# Reading substitutions in a minibinder against LppI

The target is LppI, a lipoprotein from Mycobacteriaceae.

Target sequence: MKVPSTGAPISEAIAWIEAGQAADPARYHGVTREDVTTELGDDIAFSAQGGKVSCLTDTKHTGDAMACLVSLTNPSPPPPTAYGEWKGGWVDFDGTNLRVGASRGDPGPFTNGNGPELANGDSLSFGDYRCRADQAGVFCVNYAHQSAIGLSSAGVEPFGCLRSVPPPDGVGAAFSC

Starting minibinder, 66 residues: MAIKLRLKKEQGLADVEILEIIREAYKKLGSKPTKEQEKEAVLAYQKASDSVDFDVKPGSLSYKLN

Modelled complex:
């Protein structure tokens, strides 16, 4: 089974993600910043690829969505409507919408740091999602909506029902089912 | 008629989220914010220490920083 290529069917992406070794979810309910750990309750956080990808949930503020910061080699420039600080590698994914690149005045859900490493070959399940870390990137499926994303320094890739749409103000790129 | 909103810094809102909230408030009043009102709302949120209180009326936007 191989890393999903661009445009791969959602069933292939799901099968590949599910072939990852299931990690213990209990390890992924805290974030750390400057050696201070904050417990997240039922929310999750993980990092991958040596910190180049960091993802979390923040149910109180973003509901069933997940957010990631990706260290992109070549992030898109800020649009004219980006009044805040431009985070070209900011990713918001809720199963039906994917947004890449956000303008913000603060770190938002990443204020208290990042989660522990999810090793290459491992997968982590939470809510309607499963994410697999790999040398090629981090791949996450949303089972409820049959959509998936691939995250790497090379960029953000949509899978399943996600199709490119005009991005809202302050966002770099958007995809929707 | 007016719509009063409080946006708290603890919410950690992105610019797009602030814009969606402001646009929805204007829409309920049967109008649209100007581009300048949208920019002002985003920058007010960024300047606030704790929260921003917006007072949204047709054709105007005022706010207090907290």
């Amino acid at each position: 089974m191989k890393v999903p290529s661009t445009g791969a069917p959602i069933s292939e992406a799901i099968a590949w993600i599910e072939a990852g070794q299931a990690a213990d979810p209990a390890r992924y309910h805290g974030v750390t910043r400057e050696d201070v750990t904050t417990e997240l309750g039922d929310d999750i956080a993980f990092s991958a690829q040596g910190g180049k990808v960091s993802c979390l949930t923040d149910t109180k503020h973003t509901g069933d969505a997940m957010a990631c910061l990706v260290s992109l080699t070549n992030p898109s420039p800020p649009p004219p409507t980006a009044y805040g600080e431009w985070k070209g590698g900011w990713v918001d994914f809720d199963g039906t919408n994917l947004r890449v690149g956000a303008s913000r005045g603060d770190p938002g859900p990443f204020t208290n740091g990042n989660g522990p490493e999810l090793a290459n070959g491992d997968s982590l399940s939470f809510g309607d999602y499963r994410c697999r870390a790999d040398q090629a990137g981090v791949f996450c499926v949303n089972y409820a909506h049959q959509s998936a994303i691939g995250l790497s320094s090379a960029g953000v890739e949509p899978f399943g029902c996600l199709r490119s749409v005009p991005p809202p103000d302050g966002v770099g790129a958007a995809f929707s089912c | 008629m007016a719509i009063k909103l409080r946006l708290k810094k603890e919410q950690g809102l992105a610019d797009v989220e602030i814009l969606e909230i402001i646009r929805e408030a204007y829409k309920k009043l049967g109008s649209k914010p100007t581009k300048e009102q949208e920019k002002e709302a985003v920058l007010a949120y960024q300047k606030a220490s704790d929260s921003v209180d917006f007072d949204v009326k047709p054709g105007s936007l005022s706010y207090k920083l907290n």

The site consists mostly of target loops, including those bearing Tyr83, Ser103, Arg104 and Asp169, along with His61 in a helix. The binder meets it with a loop and two helices. All structures and outcomes here are computed, so every effect on binding is a prediction rather than a measurement.

Each variant is made from the running best, initially the starting design, and only improvements are carried forward.

## Ala14Glu

Is the Ala14Glu variant predicted to bind more strongly than the running best?

Result: No, more weakly. Ala14, in the binder's loop, rests against target Arg104. Glutamate might seem a natural partner for arginine, but the variant has no reliable modelled pose. Its added length or charge may fit poorly here.

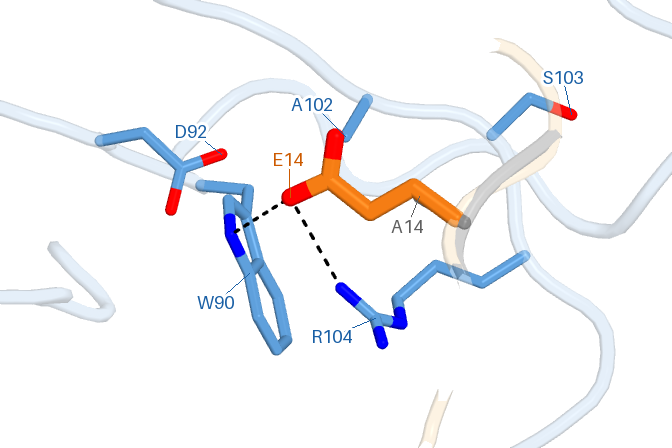
Ala14Glu near target Trp90, Asp92 and Arg104, with the old side chain gray, the new one orange and target residues blue. Here and below, any dashes link polar atoms that lie close in one sampled model; some don't hold up in repeat predictions, and the text doesn't count them.

## Ala14Asp

Does Ala14Asp leave the predicted affinity intact?

Result: No, it drops. The shorter acid also replaces alanine's contact with target Arg104 with an uncertain pose. Length alone therefore seems unlikely to explain the glutamate result, and a nearby arginine does not guarantee a salt bridge.

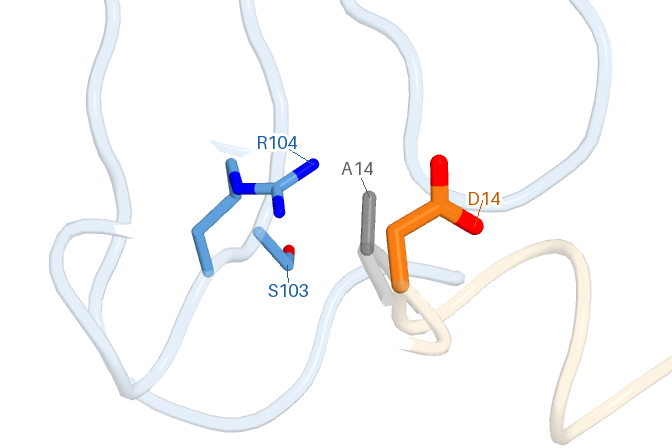
Ala14Asp beside target Ser103 and Arg104.

## Gln11His/Leu13Ala

Where does Gln11His/Leu13Ala land in predicted binding relative to the running best?

Result: On par, so neither substitution is kept. Both lie in the binder's loop. His11 retains glutamine's contact with target His61 and also reaches Gly108. Ala13, like leucine, only grazes target Arg104 and Asp106. The extra contact brings no net benefit in this pair.

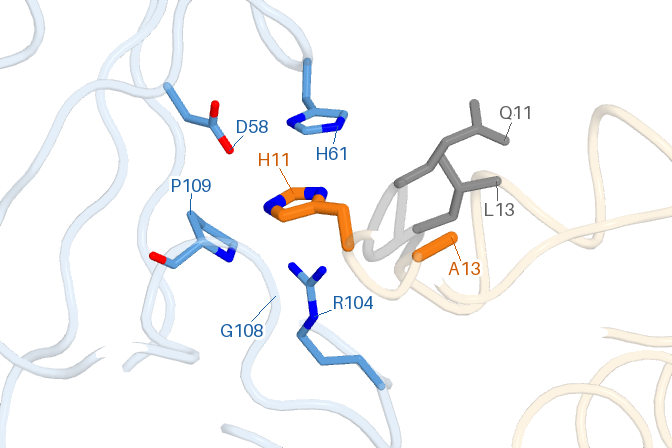
Gln11His/Leu13Ala with target His61, Arg104, Gly108 and Pro109.

## Gly12Tyr

If the binder carried Gly12Tyr, would its predicted binding get stronger?

Result: Yes, much stronger, and this becomes the running best. Gly12, in the binder's loop, offers only a backbone hydrogen bond to target Arg104. Tyrosine preserves that bond and lays its side chain against target His61, Gly108 and Pro109. A broad aromatic ring suits such surfaces and probably fills space that glycine leaves empty.

Binder Glu10 also gains a backbone hydrogen bond to target His61. The design improves even though binder Gln11 loses its contact with that histidine and binder Glu20 loses a salt bridge to target Arg99.

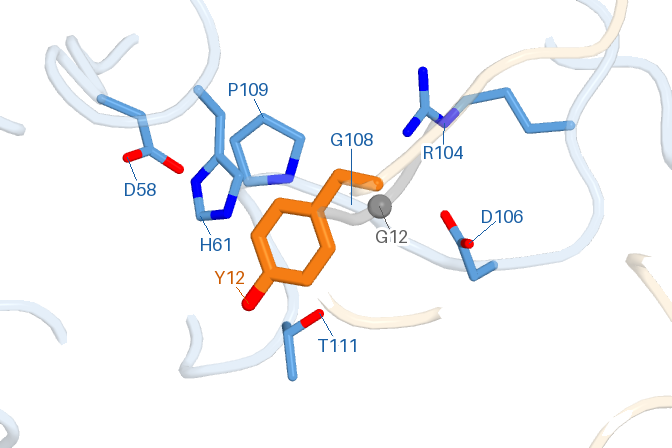
Gly12Tyr among target His61, Arg104, Gly108 and Pro109.

## Lys9Asn/Lys35Pro

What does Lys9Asn/Lys35Pro do to predicted affinity?

Result: It reduces it sharply. In the binder's loop, Lys9 skims target Gly105 and Asp106, whereas Asn9 makes a backbone hydrogen bond to target Lys60. Position 35, in the second helix, stays at the edge of target Tyr83. Removing positive charge near Asp106 could hurt, as could proline's restricted backbone, but the pair does not separate these effects.

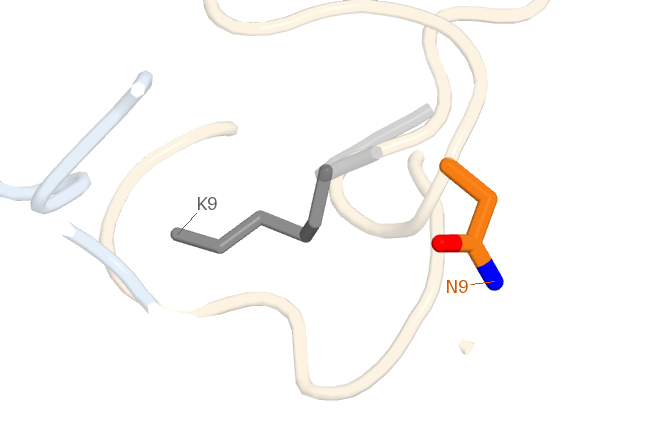
Lys9Asn with the old binder laid onto the new pose and no target residue close enough to draw.

## Ala14Met

Is the Ala14Met variant a stronger predicted binder than the running best?

Result: No, a weaker one. Methionine keeps alanine's contact with target Arg104 and extends to Trp90, yet more contact does not help. Together with the two acids, this suggests that binder position 14 accepts neither bulk nor negative charge readily.

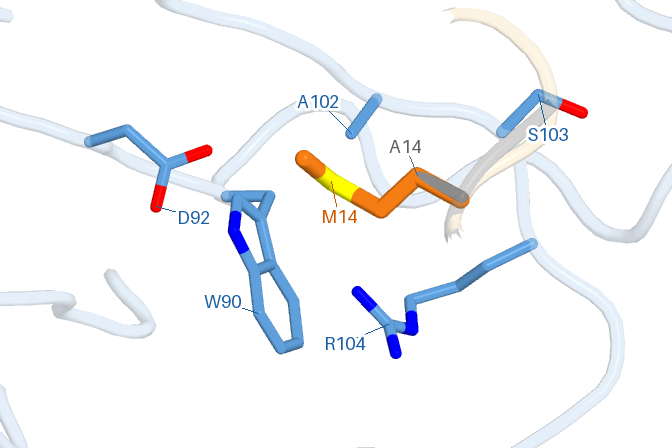
Ala14Met near target Trp90, Asp92 and Arg104.

## Leu13Ile/Leu19Phe

Does predicted affinity stay intact with Leu13Ile/Leu19Phe?

Result: No, it falls steeply. Binder Leu13 only brushes target Arg104 and Asp106, and Leu19, in the first helix, is similarly marginal to target Asp169. The variant cannot be placed with confidence. Isoleucine's branching near the backbone or phenylalanine's bulk may disturb the binder's shape, but neither is tested alone.

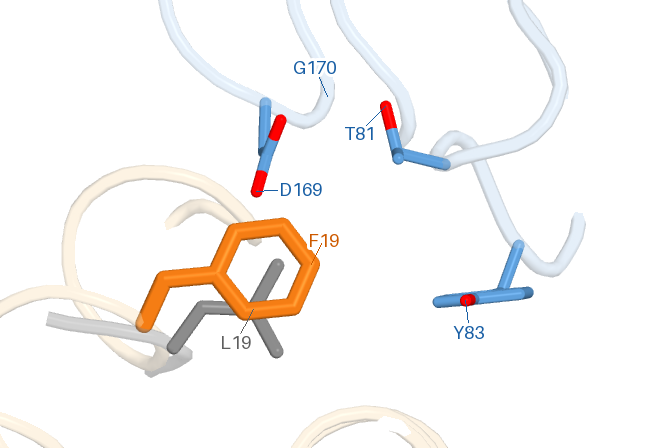
Leu19Phe near target Thr81, Tyr83, Asp169 and Gly170.

## Lys35Tyr

Relative to the running best, where is Lys35Tyr predicted to land?

Result: Far below it. Tyrosine turns lysine's glancing contact with target Tyr83 into closer packing, so the contacts do not explain the loss. Both substitutions tried at binder position 35 remove a positive charge, which may matter near target Asp169.

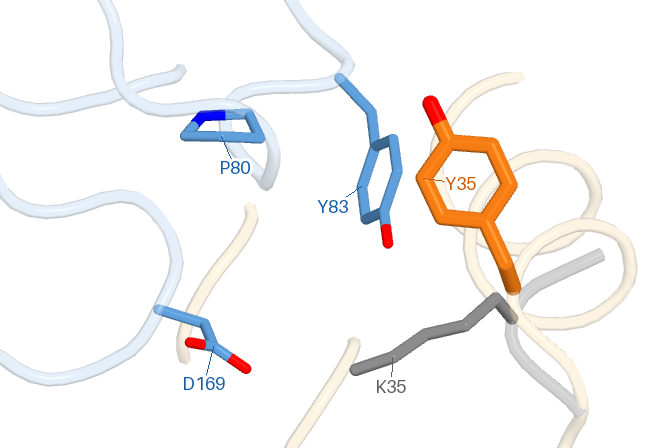
Lys35Tyr with target Pro80, Tyr83 and Asp169.

## Leu43Glu

With Leu43Glu, would the binder be expected to hold the target more tightly?

Result: No, predicted binding weakens greatly. Leu43, in the binder's second helix, has only slight contact with target Tyr83, but glutamate leaves no dependable pose. A charge may be poorly accommodated beside the ring, or leucine may support the binder's own fold.

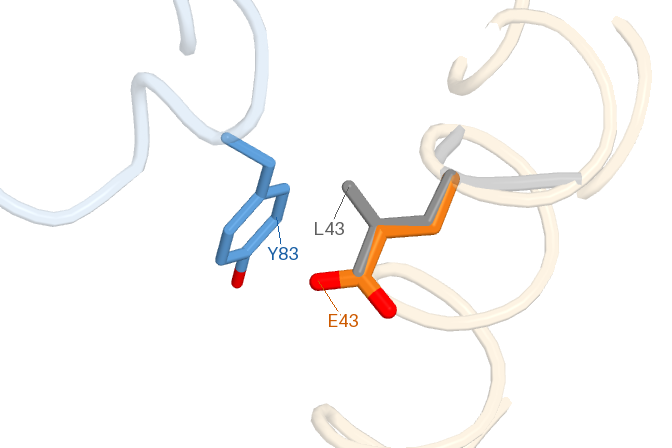
Leu43Glu beside target Tyr83, with the variant laid onto the earlier design's pose.

## Glu38Asp

How does Glu38Asp affect predicted affinity?

Result: It raises it, and Asp38 joins Tyr12 in the running best. Glu38, in the binder's second helix, lies at the fringe of target Tyr83. The shorter aspartate sits near target Asp169, a pairing of like charges that would ordinarily be unfavorable. These contacts do not account for the gain.

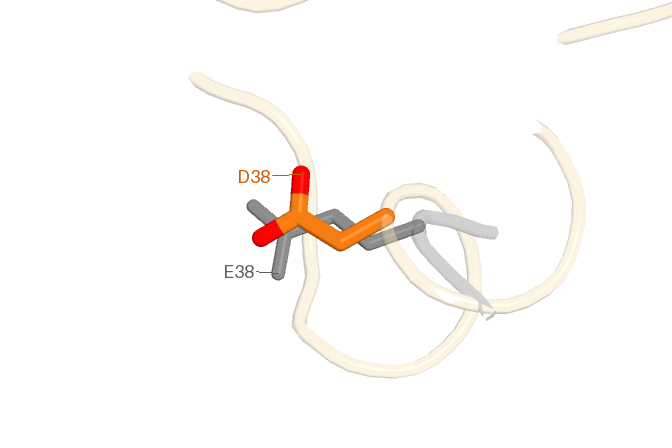
Glu38Asp, with no target residue close enough to draw.

## Asp15Gln/Ser51Tyr

Is Asp15Gln/Ser51Tyr predicted to be a stronger binder than the running best?

Result: No, far weaker. Asp15, in the binder's first helix, hydrogen-bonds to the backbone of target Tyr83 and Gly84. It also nestles against target Ser103, with hydrogen bonds that include one between their backbones. Binder Ser51, in a strand, has no consistent target contact. The variant's pose is uncertain, and either a disturbed polar network or added bulk in the strand could be responsible.

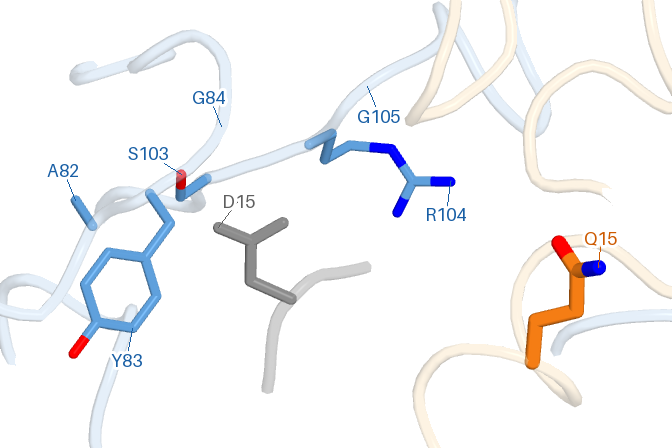
Asp15Gln near target Tyr83, Gly84 and Ser103, with the variant laid onto the earlier design's pose.

## Ala14Ser/Asp15Gln

Does Ala14Ser/Asp15Gln leave predicted affinity unchanged?

Result: No, it increases, and both substitutions enter the running best. Ser14, small and uncharged like alanine, stays against target Arg104. The longer Gln15 keeps the bonds to target Ser103, hydrogen-bonds to the backbone of Thr81 and Tyr83 instead of Tyr83 and Gly84, and touches Gly170. Its amide can donate hydrogen bonds as well as accept them, which may suit this loop.

Elsewhere, binder Lys9 gains a salt bridge to target Asp106, while binder Leu43 and Gln46 settle against target Tyr83 and Gly84, respectively. Binder Val16 loses contact with target Pro168 and Val171.

Neither substitution can take sole credit. The previous variant may have suffered from Tyr51, or Gln15 may need Ser14 beside it.

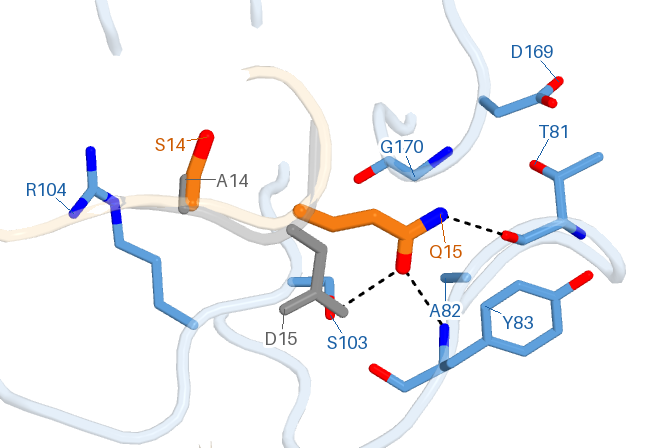
Ala14Ser/Asp15Gln among target Thr81, Tyr83, Ser103, Arg104 and Gly170.

## Glu17Arg

Where does Glu17Arg stand against the running best in predicted binding?

Result: On par, and it is not kept. Glu17, in the binder's first helix, only grazes target Arg104, and arginine makes no lasting contact. Tolerance of a charge reversal suggests that this position contributes little.

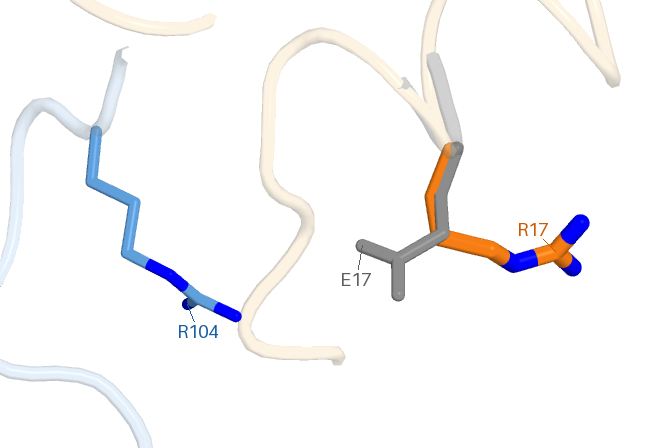
Glu17Arg near target Arg104.

## Val42Leu

If the binder carried Val42Leu, would its modelled binding strengthen?

Result: No, it would weaken greatly. Both side chains lie against target Tyr83 from the binder's second helix. With leucine, however, binder Leu43 loses that ring, and binder Gln46 loses both its packing against target Gly84 and a hydrogen bond to Ser103. The larger residue probably wedges the helix away.

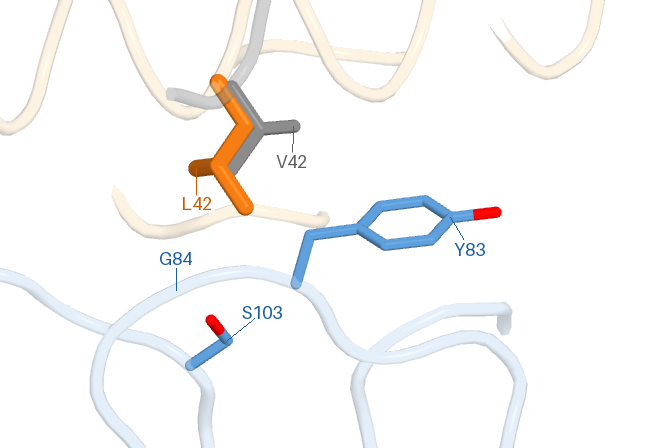
Val42Leu with target Tyr83, Gly84 and Ser103.

## Glu10Asp

What does Glu10Asp do to predicted affinity?

Result: It leaves it about the same, and Glu10 stays. Either acid in the binder's loop makes the backbone hydrogen bond to target His61, which probably explains why side-chain length matters little.

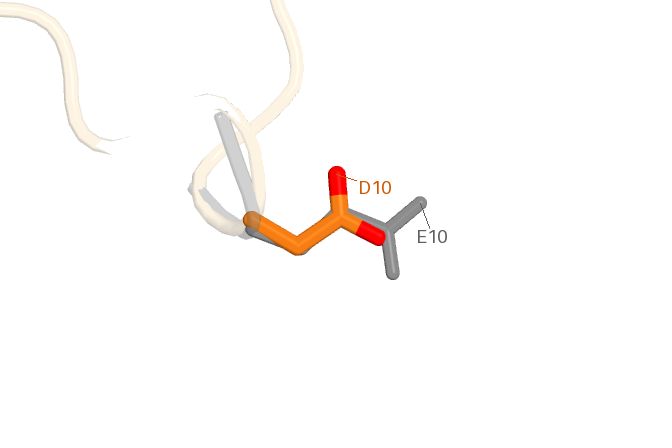
Glu10Asp, with no target residue near enough to show.

## The overall best design

The best design carries Gly12Tyr/Ala14Ser/Asp15Gln/Glu38Asp. It is predicted to bind far better than the start, with a confidently modelled interface.

Final sequence: MAIKLRLKKEQYLSQVEILEIIREAYKKLGSKPTKEQDKEAVLAYQKASDSVDFDVKPGSLSYKLN

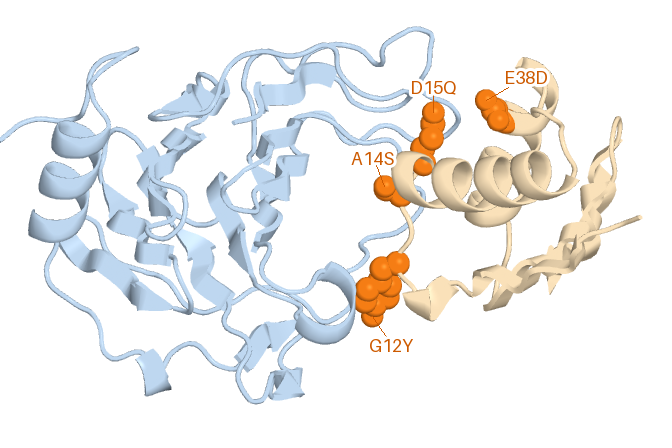
The final complex, with the target pale blue, the binder pale orange and side chains that differ from the start as orange spheres.

## What this target wants from a binder

In the binder's loop, the predictions favor an aromatic residue at 12, with tyrosine covering target His61, Gly108 and Pro109. They favor a small, uncharged residue at 14 against target Arg104. Position 15 appears to need a polar side chain that engages the target backbone around Tyr83 as well as Ser103, and glutamine paired with Ser14 fares best.

Around target Tyr83, the predictions favor compact Val42 and nonpolar Leu43 on the binder, accompanied by Lys39 and a hydrogen-bonding Gln46. Binder Lys9 and Arg23 supply salt bridges to target Asp106 and Asp169, though neither is tested alone. Lys35 and Asp38 are also preferred in the binder, for reasons their contacts leave unclear.

The models argue against acids or methionine at binder position 14, tyrosine at 35, extra bulk at 42 and glutamate at 43. Positions 10 and 17 tolerate the substitutions tried, and an added contact does not by itself mean better predicted binding.